Engineer: The target is a nuclear transport factor 2 family protein from the Terrabacteria group.

Target sequence: MVINDFVSAMQSKDHEALAACFAEECRLFDYCPSVVKRQNSFLFGRNAIEMYYHNKFMFGGFGMLDPRVVNERTVNFYADYNGTIIHALAQIENCTDGSCSLDDSLIRELVIRPA

Starting antibody Fv, numbered sequentially along the heavy (H:) and light (L:) chains: VH: QVQLQQSGADLVRPGASVKLSCTASGFSILNQYIHWVKQRPEQGLEWIGRIVAILGRTKYAPKFQDKATLTADTSSNTAYLQLSSLTSEDTAVYYCGRGGDFSSWGQGTTLTVSS VL: DIVMTQSQKLMSTSVGDRVSITCKASQIVDHELAWYQQKPGQSPKPLIYLASNRNTGVPDRFTGSGSGTDFTLTINNVQSDDLADYFCLQSKEVPLTFGAGTKLELK

Here is the predicted structure of the unmutated complex.
């Protein structure tokens, strides 16, 4: 399941492995940064996601703590923003047009929200 | 408006225990790391450990693992450092600090251990 | 444990000078390094976080640089108010460890 690959890449802070979890034409909506008074991020494409997480891991003091995979689409975790800890939920939403397929080995849309 | 207010100076005898406090205002200790540091003129700054209440997690430097106990009371927004079996080596200024890299420091508590 | 080495314990300078204070880690700490200023009888004041970011209220004349193992705090146009002790801190690994400090004083 790609959710497990996503968690593994986040835990190892491997921005290349993380980007590899996504389809080339993908979307990421990260609503967590506003909780720590940073700008939320809306990203389009695998390359944007790679650079986003490279910057978060290397320059943002970001980490994923205590992930708990709920199902094939959903993981709960604590986001560490350089010592500020928030509860977060990441959810794969590949079925945005009313047509669902979880046969995809890659993430096409991911939404991360404060829980 | 972020502040860490520490308890006042204390004079104690060898063999006793002491509990130092660090009360936060302007933020909640629930989701922030609170660190404790010992400072002596000849030995500089030594990290004792850290606590974050939302994770239920403490970490200690090996040197302090049998000396120090960190606790937090989220209802009073106060972190505590307990030092046991006091000796003259425990005479120091003790600071609390907030976040991943001490973005805020308390004013310090002078502890004197003397016969 | 990661050892943080500040090779200069004492640096003498004059107002208006440029001063560079170094800090070397015994292992790679990436960018997880901070700098603090401390004056006698006071708590440390945060200057730089994550190697190069100035904390709120820190003048532009304070600059952090470096990554990996070798880090520098540069003070341009030294003012008399800048005469203090300066410490680095690594936060990559537990236990967090401080440098022994560099005291900046007037000639």
């Amino acid at each position: 399941m790609v959710i497990n690959d996503f968690v593994s890449a986040m835990q190892s802070k491997d921005h290349e492995a993380l980007a590899a979890c996504f389809a080339e034409e993908c979307r990421l909506f990260d609503y967590c940064p506003s909780v720590v008074k940073r700008q939320n991020s809306f990203l389009f494409g695998r390359n944007a996601i790679e650079m986003y997480y490279h910057n978060k891991f290397m320059f943002g003091g970001f980490g994923m703590l205590d992930p708990r995979v709920v199902n094939e689409r959903t993981v709960n975790f604590y986001a560490d923003y350089n010592g500020t800890i928030i509860h977060a939920l990441a959810q794969i939403e590949n079925c945005t047009d009313g047509s669902c397929s979880l046969d995809d080995s890659l993430i096409r849309e991911l939404v991360i929200r404060p829980a | 408006q972020v502040q860490l207010q520490q308890s006042g100076a204390d004079l104690v005898r060898p063999g006793a225990s002491v509990k130092l406090s660090c009360t936060a205002s302007g933020f909640s200790i629930l989701n922030q790391y609170i660190h404790w540091v010992k400072q002596r003129p000849e030995q500089g700054l030594e990290w004792i450990g850290r606590i974050v209440a939302i994770l239920g997690r403490t970490k200690y430097a090996p040197k302090f693992q049998d000396k120090a106990t960190l606790t937090a009371d989220t209802s009073s927004n106060t972190a505590y450092l307990q030092l046991s079996s006091l000796t003259s080596e425990d005479t120091a200024v003790y600071y609390c600090g907030r976040g991943g890299d001490f973005s805020s420091w308390g004013q310090g508590t002078t502890l004197t251990v003397s016969s | 444990d990661i050892v943080m080495t500040q090779s200069q314990k004492l640096m003498s300078t004059s107002v208006g000078d440029r001063v560079s204070i170094t800090c070397k880690a015994s292992q790679i700490v990436d960018h997880e390094l901070a700098w603090y200023q401390q004056k006698p009888g006071q708590s440390p004041k945060p200057l730089i976080y994550l190697a190069s970011n100035r904390n709120t209220g820190v003048p532009d004349r304070f600059t952090g640089s470096g990554s990996g193992t070798d880090f520098t705090l540069t003070i341009n146009n030294v003012q008399s108010d800048d005469l203090a002790d300066y410490f680095c801190l690594q936060s990559k690994e537990v236990p967090l460890t401080f440098g022994a400090g560099t005291k900046l004083e007037l000639k």

Analyst: All structures and outcomes here come from computation, with nothing measured in an assay.

Engineer: Is swapping H: tyrosine 33 to histidine and H: aspartate 101 to valine likely to strengthen binding?

Analyst: No, it probably weakens it greatly. In the parent, H:Tyr33 in CDR-H1 pairs backbones with target Gly83 and packs against Gly83 and Ile85, while H:Asp101 in CDR-H3 hydrogen-bonds to target Asn82. The mutant has no reliable pose, and either swap could be responsible.

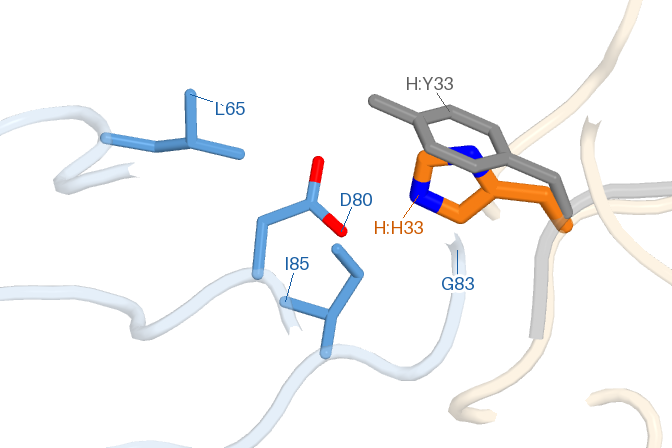
H: tyrosine 33 to histidine, overlaid on the parent's pose near target Asp80, Gly83 and Ile85, with the old side chain gray, the new orange and the target blue. In every panel, a dashed line is a polar contact in that particular model; a bond that most other predictions lack is treated as absent in the text.

Engineer: How does H: glutamine 32 to valine look?

Analyst: Promising: predicted binding improves, and this mutant becomes the parent. Glutamine both hydrogen-bonds to and packs against Thr84, on a target strand. Valine keeps only the packing, so a compact, nonpolar neighbor seems worth more than that bond.

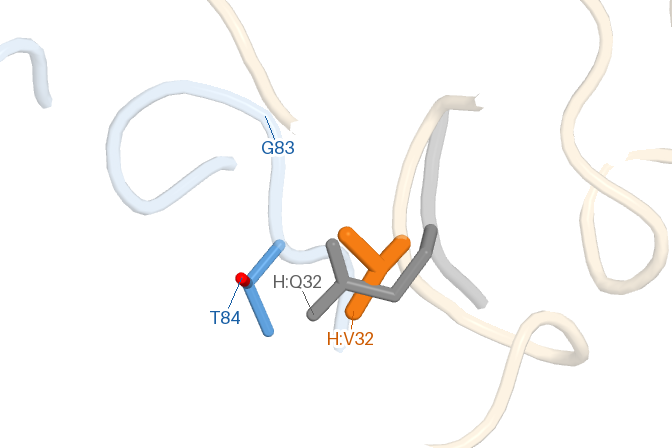
H: glutamine 32 to valine beside target Gly83 and Thr84.

Engineer: Is a mutant with H: isoleucine 29 to valine and L: glutamate 32 to arginine predicted to bind more strongly?

Analyst: Yes, it appears to, and both swaps carry forward. In CDR-L1, glutamate only grazes target Lys13, whereas arginine, a long hydrogen-bond donor, reaches target Asn82. L:His31 also gains packing on target Phe59. H: position 29 has no lasting contact either way, though its contribution cannot be separated.

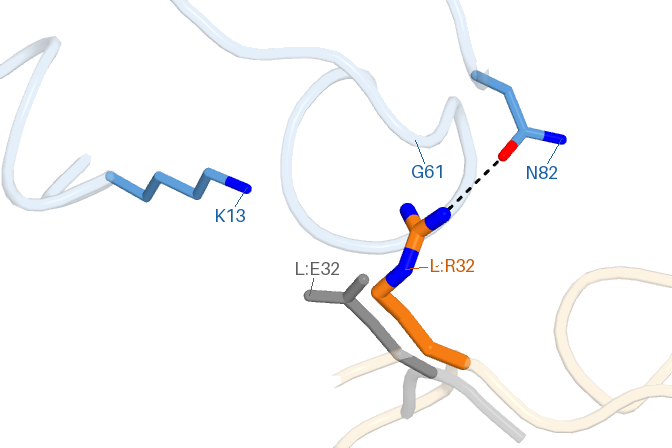
L: glutamate 32 to arginine with target Lys13, Gly61 and Asn82.

Engineer: What is the expected effect of H: valine 32 to glutamine with L: asparagine 55 to histidine?

Analyst: It is expected to diminish binding. Glutamine restores the hydrogen bond to target Thr84, and neither residue at L: position 55 engages the target. The loss fits the earlier preference for valine.

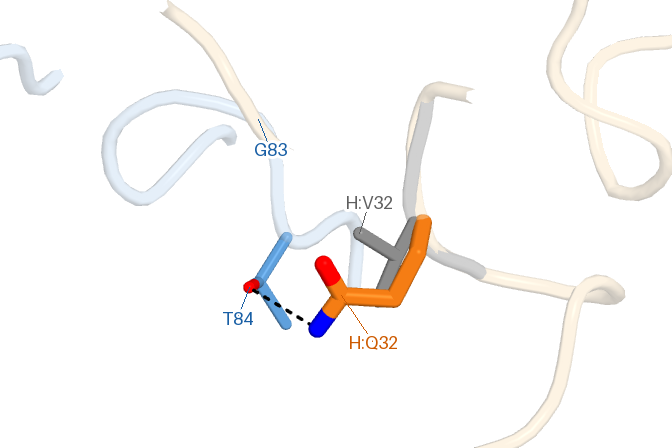
H: valine 32 to glutamine near target Gly83 and Thr84.

Engineer: Does L: leucine 33 to valine make a tighter or looser binder than the parent?

Analyst: Neither; predicted affinity is about the same. This CDR-L1 position makes no steady target contact with either side chain, and the parent stays.

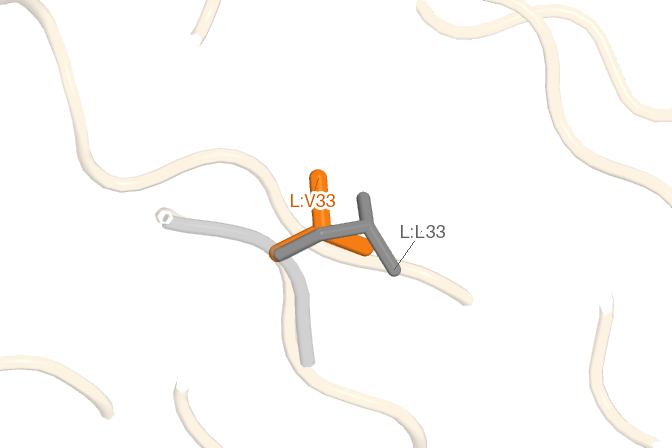
L: leucine 33 to valine, with no target residue close enough to show.

Engineer: Are H: valine 32 to glutamine, H: aspartate 101 to glutamate and L: asparagine 55 to histidine likely to strengthen binding together?

Analyst: No, they probably weaken it. Glutamine again bonds to target Thr84, and L:His55 stays uninvolved. Despite its extra length, H:Glu101 only brushes target Asn82, as aspartate now does, and offers no evident rescue.

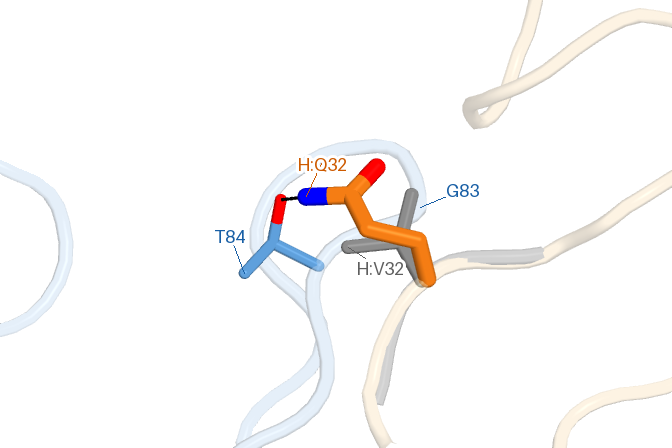
H: valine 32 to glutamine alongside target Gly83 and Thr84.

Engineer: How does H: phenylalanine 102 to isoleucine look?

Analyst: Unremarkable, with predicted binding essentially unchanged. Although it sits in CDR-H3, neither residue holds a target contact. The parent keeps phenylalanine.

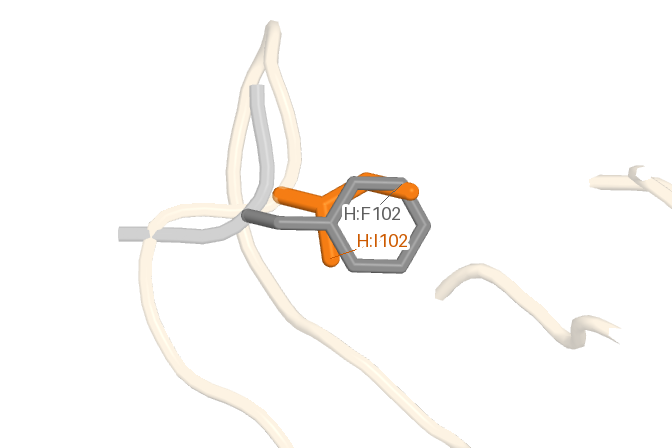
H: phenylalanine 102 to isoleucine, with no target residue within drawing range.

Engineer: Are H: asparagine 31 to glutamate, H: isoleucine 54 to glycine and H: glycine 100 to lysine predicted to give stronger binding?

Analyst: No, binding appears far weaker, with no dependable pose. H:Asn31 normally grips the backbone of target Ile85 through both its own backbone and its side chain. H:Ile54 in CDR-H2 packs on target Tyr78 and Ile85, and H:Gly100 pairs backbones with target Asn82. Losing an amide, stripping a hydrophobic side chain or crowding that backbone pairing could each hurt.

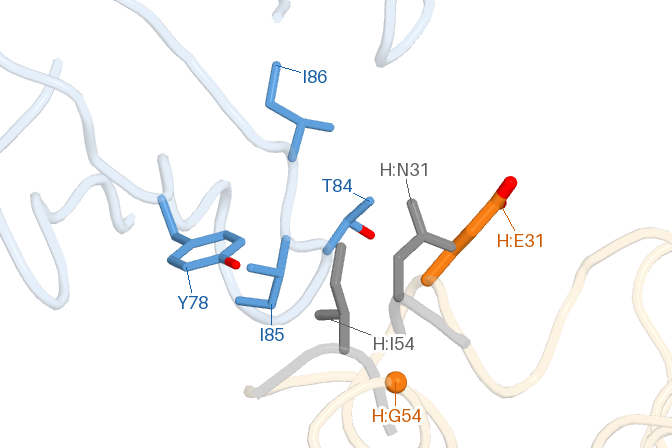
H: asparagine 31 to glutamate and H: isoleucine 54 to glycine, overlaid on the parent's pose near target Tyr78 and Ile85.

Engineer: What should I expect from L: histidine 31 to asparagine with L: leucine 50 to arginine?

Analyst: A large predicted loss of binding. The parent's histidine rests on target Phe59, and its CDR-L2 leucine on target Gly60 and Gly61. The mutant docks differently, with arginine against target Gln11 and asparagine just skimming it. This polar pair may suit the largely nonpolar original patch poorly.

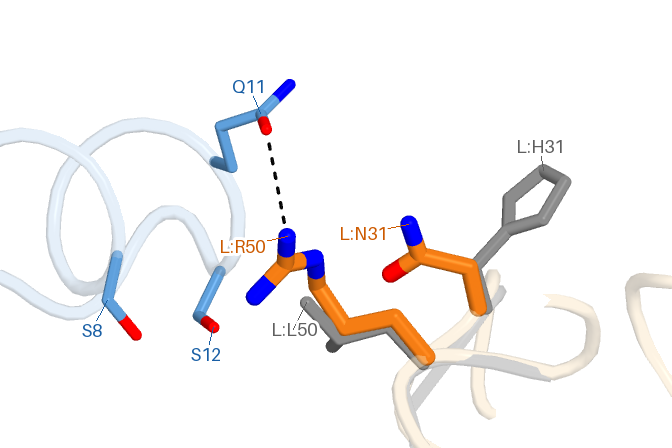
L: leucine 50 to arginine and L: histidine 31 to asparagine near target Ser8, Gln11 and Ser12, with the parent overlaid on the mutant's pose.

Engineer: Tighter or looser with H: isoleucine 54 to leucine, H: arginine 57 to isoleucine and L: asparagine 53 to valine?

Analyst: Looser, by prediction. H:Leu54 still packs on target Tyr78 and Ile85, but H:Ile57 cannot replace arginine's salt bridge to target Asp66. L:Val53 also drops a faint touch on target Phe59. The missing salt bridge is the likeliest cause, though it is not isolated.

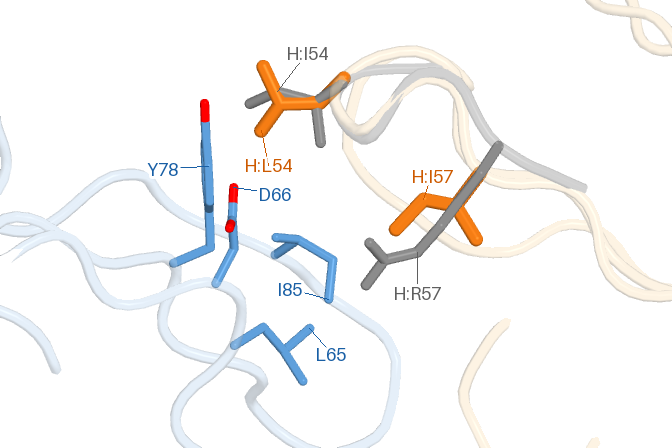
H: isoleucine 54 to leucine and H: arginine 57 to isoleucine by target Asp66, Tyr78 and Ile85.

Engineer: Is H: tyrosine 33 to phenylalanine likely to strengthen binding?

Analyst: No, it probably weakens it drastically. Removing just the hydroxyl leaves no trustworthy pose. Tyrosine's backbone bond to target Gly83 and its ring packing don't explain this, since phenylalanine could supply both. The hydroxyl may matter to nearby target Asp80, but that is an inference.

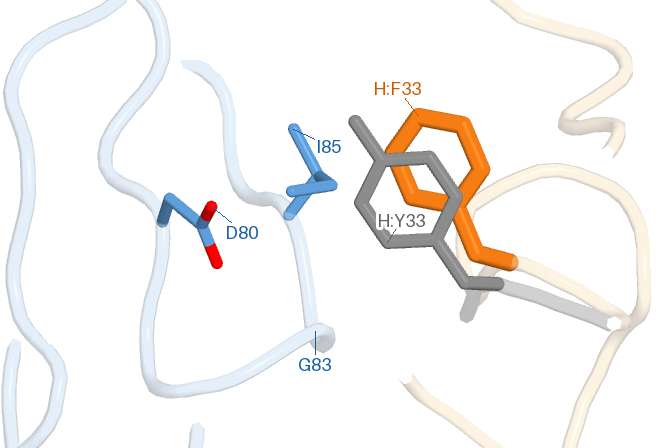
H: tyrosine 33 to phenylalanine, overlaid on the parent's pose near target Asp80, Gly83 and Ile85.

Engineer: How do H: valine 32 to glutamine, L: arginine 32 to lysine and L: leucine 96 to tyrosine look together?

Analyst: Very poor; predicted binding deteriorates sharply. Lysine loses arginine's bond to target Asn82 and lies near target Lys13, where like charges may repel. Glutamine bonds to target Thr84, but H:Asn31 loses its side-chain bond to target Ile85. L: position 96 has no steady contact either way.

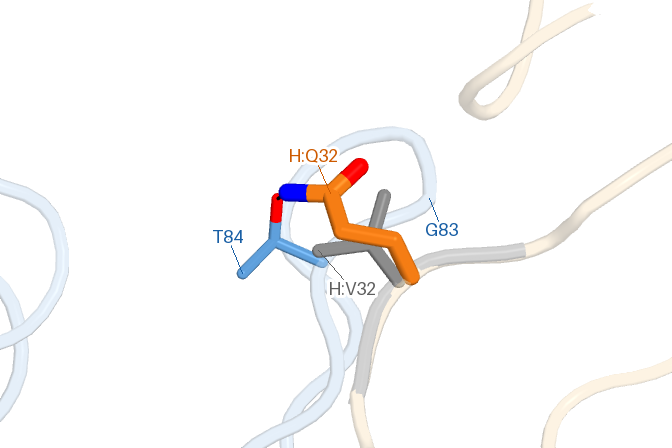
H: valine 32 to glutamine next to target Gly83 and Thr84.

Engineer: Is a mutant with L: histidine 31 to methionine and L: leucine 50 to phenylalanine predicted to bind more strongly?

Analyst: No, it appears comparable, so the parent stays. Methionine keeps the packing on target Phe59, while phenylalanine extends leucine's coverage of target Gly60 and Gly61 to Phe59 and Asn82. The patch seems to accept nonpolar replacements without rewarding broader contact.

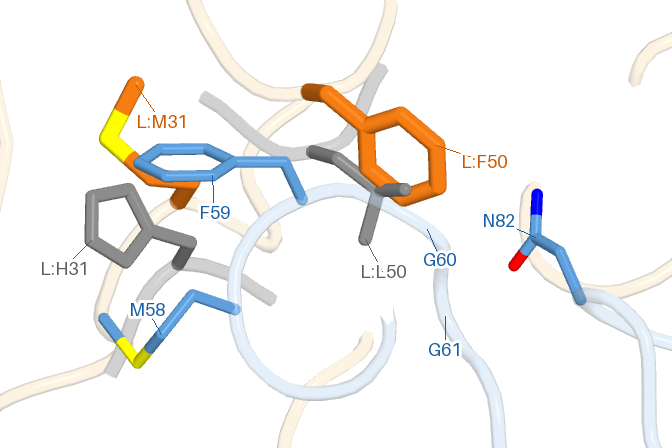
L: leucine 50 to phenylalanine and L: histidine 31 to methionine by target Phe59, Gly60, Gly61 and Asn82.

Engineer: What is the expected effect of H: asparagine 31 to serine with L: leucine 50 to phenylalanine?

Analyst: Binding is expected to diminish. Serine keeps the backbone pairing with target Ile85 but loses the side-chain bond, and H:Leu55 slips off Ile85. L:Phe50 covers target Phe59, Gly60 and Asn82, and H:Tyr33 gains a bond to target Asp80. Since L:Phe50 is tolerated alongside L:Met31, the shorter serine is the main suspect.

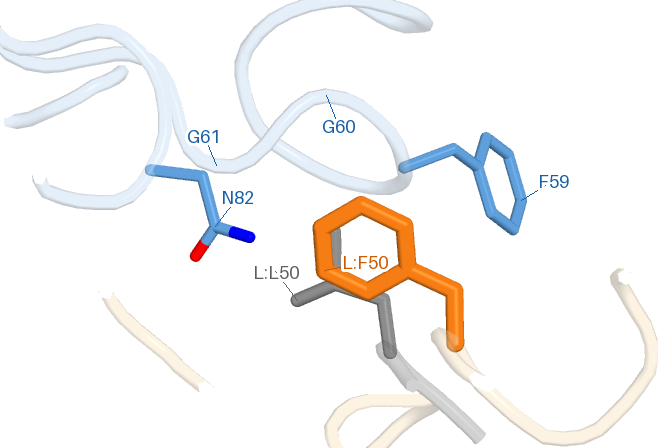
L: leucine 50 to phenylalanine near target Phe59, Gly60, Gly61 and Asn82.

Engineer: Tighter or looser with H: leucine 30 to tyrosine, H: serine 103 to aspartate and L: leucine 33 to valine?

Analyst: Predicted tighter, and all three enter the parent. None of these positions holds a target contact before or after, so contacts don't explain the gain. L:Val33 alone looks neutral, which hints at the heavy-chain swaps, perhaps through loop shape.

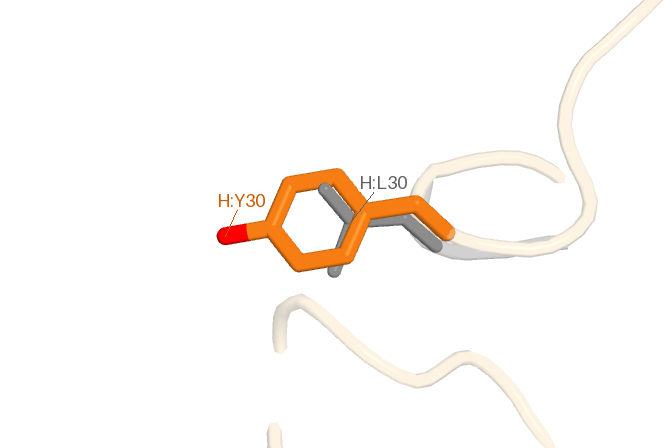
H: leucine 30 to tyrosine, with no target residue near enough to show.

Engineer: Is H: valine 32 to glutamine, on its own, likely to strengthen this parent's binding?

Analyst: No, it probably weakens it. Glutamine packs on target Thr84 and bonds to both its side chain and backbone, yet valine still fares better. Those bonds may not repay the cost of desolvating and immobilizing a flexible polar side chain.

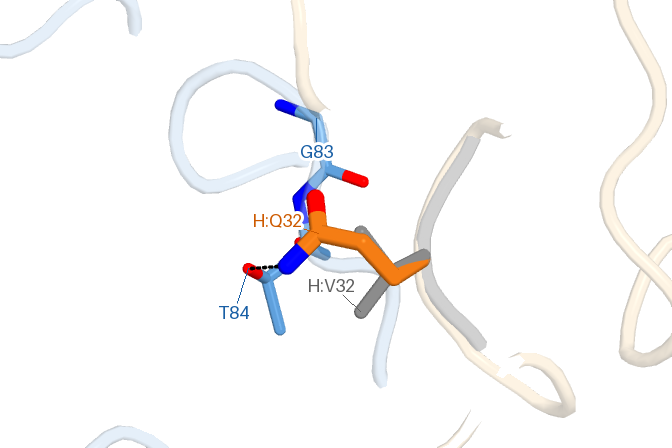
H: valine 32 to glutamine with target Gly83 and Thr84.

Engineer: How do H: valine 32 to tyrosine, H: leucine 55 to phenylalanine and H: arginine 57 to glycine look?

Analyst: Very poor; predicted binding falls steeply. Tyrosine still packs on target Thr84, and phenylalanine keeps target Tyr78 but trades Ile85 for Leu65. Glycine removes the salt bridge to target Asp66, and H:Asn31 loses its side-chain bond to Ile85. Added packing of H:Tyr33 on Ile85 and a bond from H:Asp101 to target Asn82 evidently don't compensate. No single swap can be blamed.

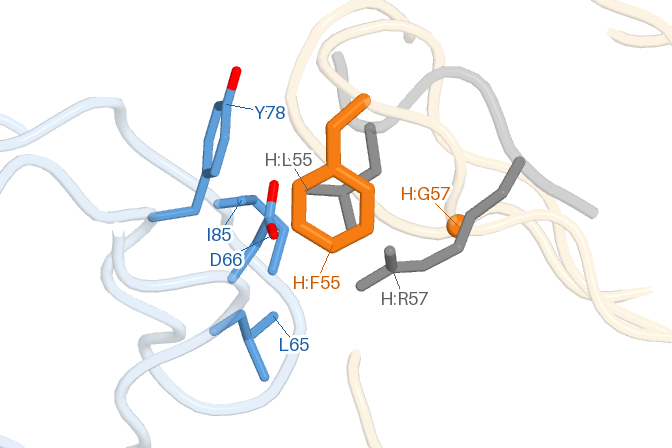
H: leucine 55 to phenylalanine and H: arginine 57 to glycine near target Leu65, Asp66, Tyr78 and Ile85.

Engineer: Which design is best overall?

Analyst: The current parent, which carries H:Val29, H:Tyr30, H:Val32, H:Asp103, L:Arg32 and L:Val33. It has a confidently modelled interface and is predicted to bind far better than the start.

Its sequence: VH: QVQLQQSGADLVRPGASVKLSCTASGFSVYNVYIHWVKQRPEQGLEWIGRIVAILGRTKYAPKFQDKATLTADTSSNTAYLQLSSLTSEDTAVYYCGRGGDFDSWGQGTTLTVSS VL: DIVMTQSQKLMSTSVGDRVSITCKASQIVDHRVAWYQQKPGQSPKPLIYLASNRNTGVPDRFTGSGSGTDFTLTINNVQSDDLADYFCLQSKEVPLTFGAGTKLELK

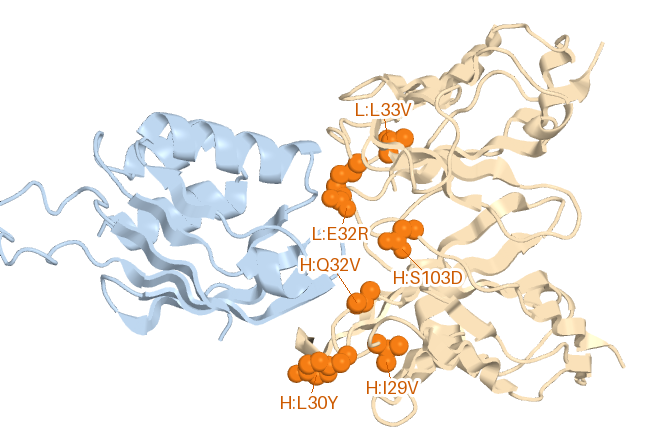
The final complex, with the target pale blue, the binder pale orange and side chains that differ from the start as orange spheres.

Engineer: What does this target want from a binder?

Analyst: The predictions favor backbone pairing along target Asn82 to Ile85, through H:Gly100, H:Tyr33 and H:Asn31. Position 33 wants tyrosine's hydroxyl-bearing ring, position 31 apparently an amide, and position 32 a compact valine against target Thr84.

Around that core, they favor aliphatic H:Ile54 and H:Leu55 on target Tyr78 and Ile85, positively charged H:Arg57 at target Asp66, and L:Arg32 bonding to target Asn82. L: positions 31 and 50 suit side chains that pack along target Met58 to Gly61, either histidine with leucine or methionine with phenylalanine.

They disfavor phenylalanine at H: position 33 and glutamine at H: position 32. With less certainty, because those swaps come in groups, they also argue against removing either arginine, shortening H:Asn31, or putting asparagine and arginine at L: positions 31 and 50.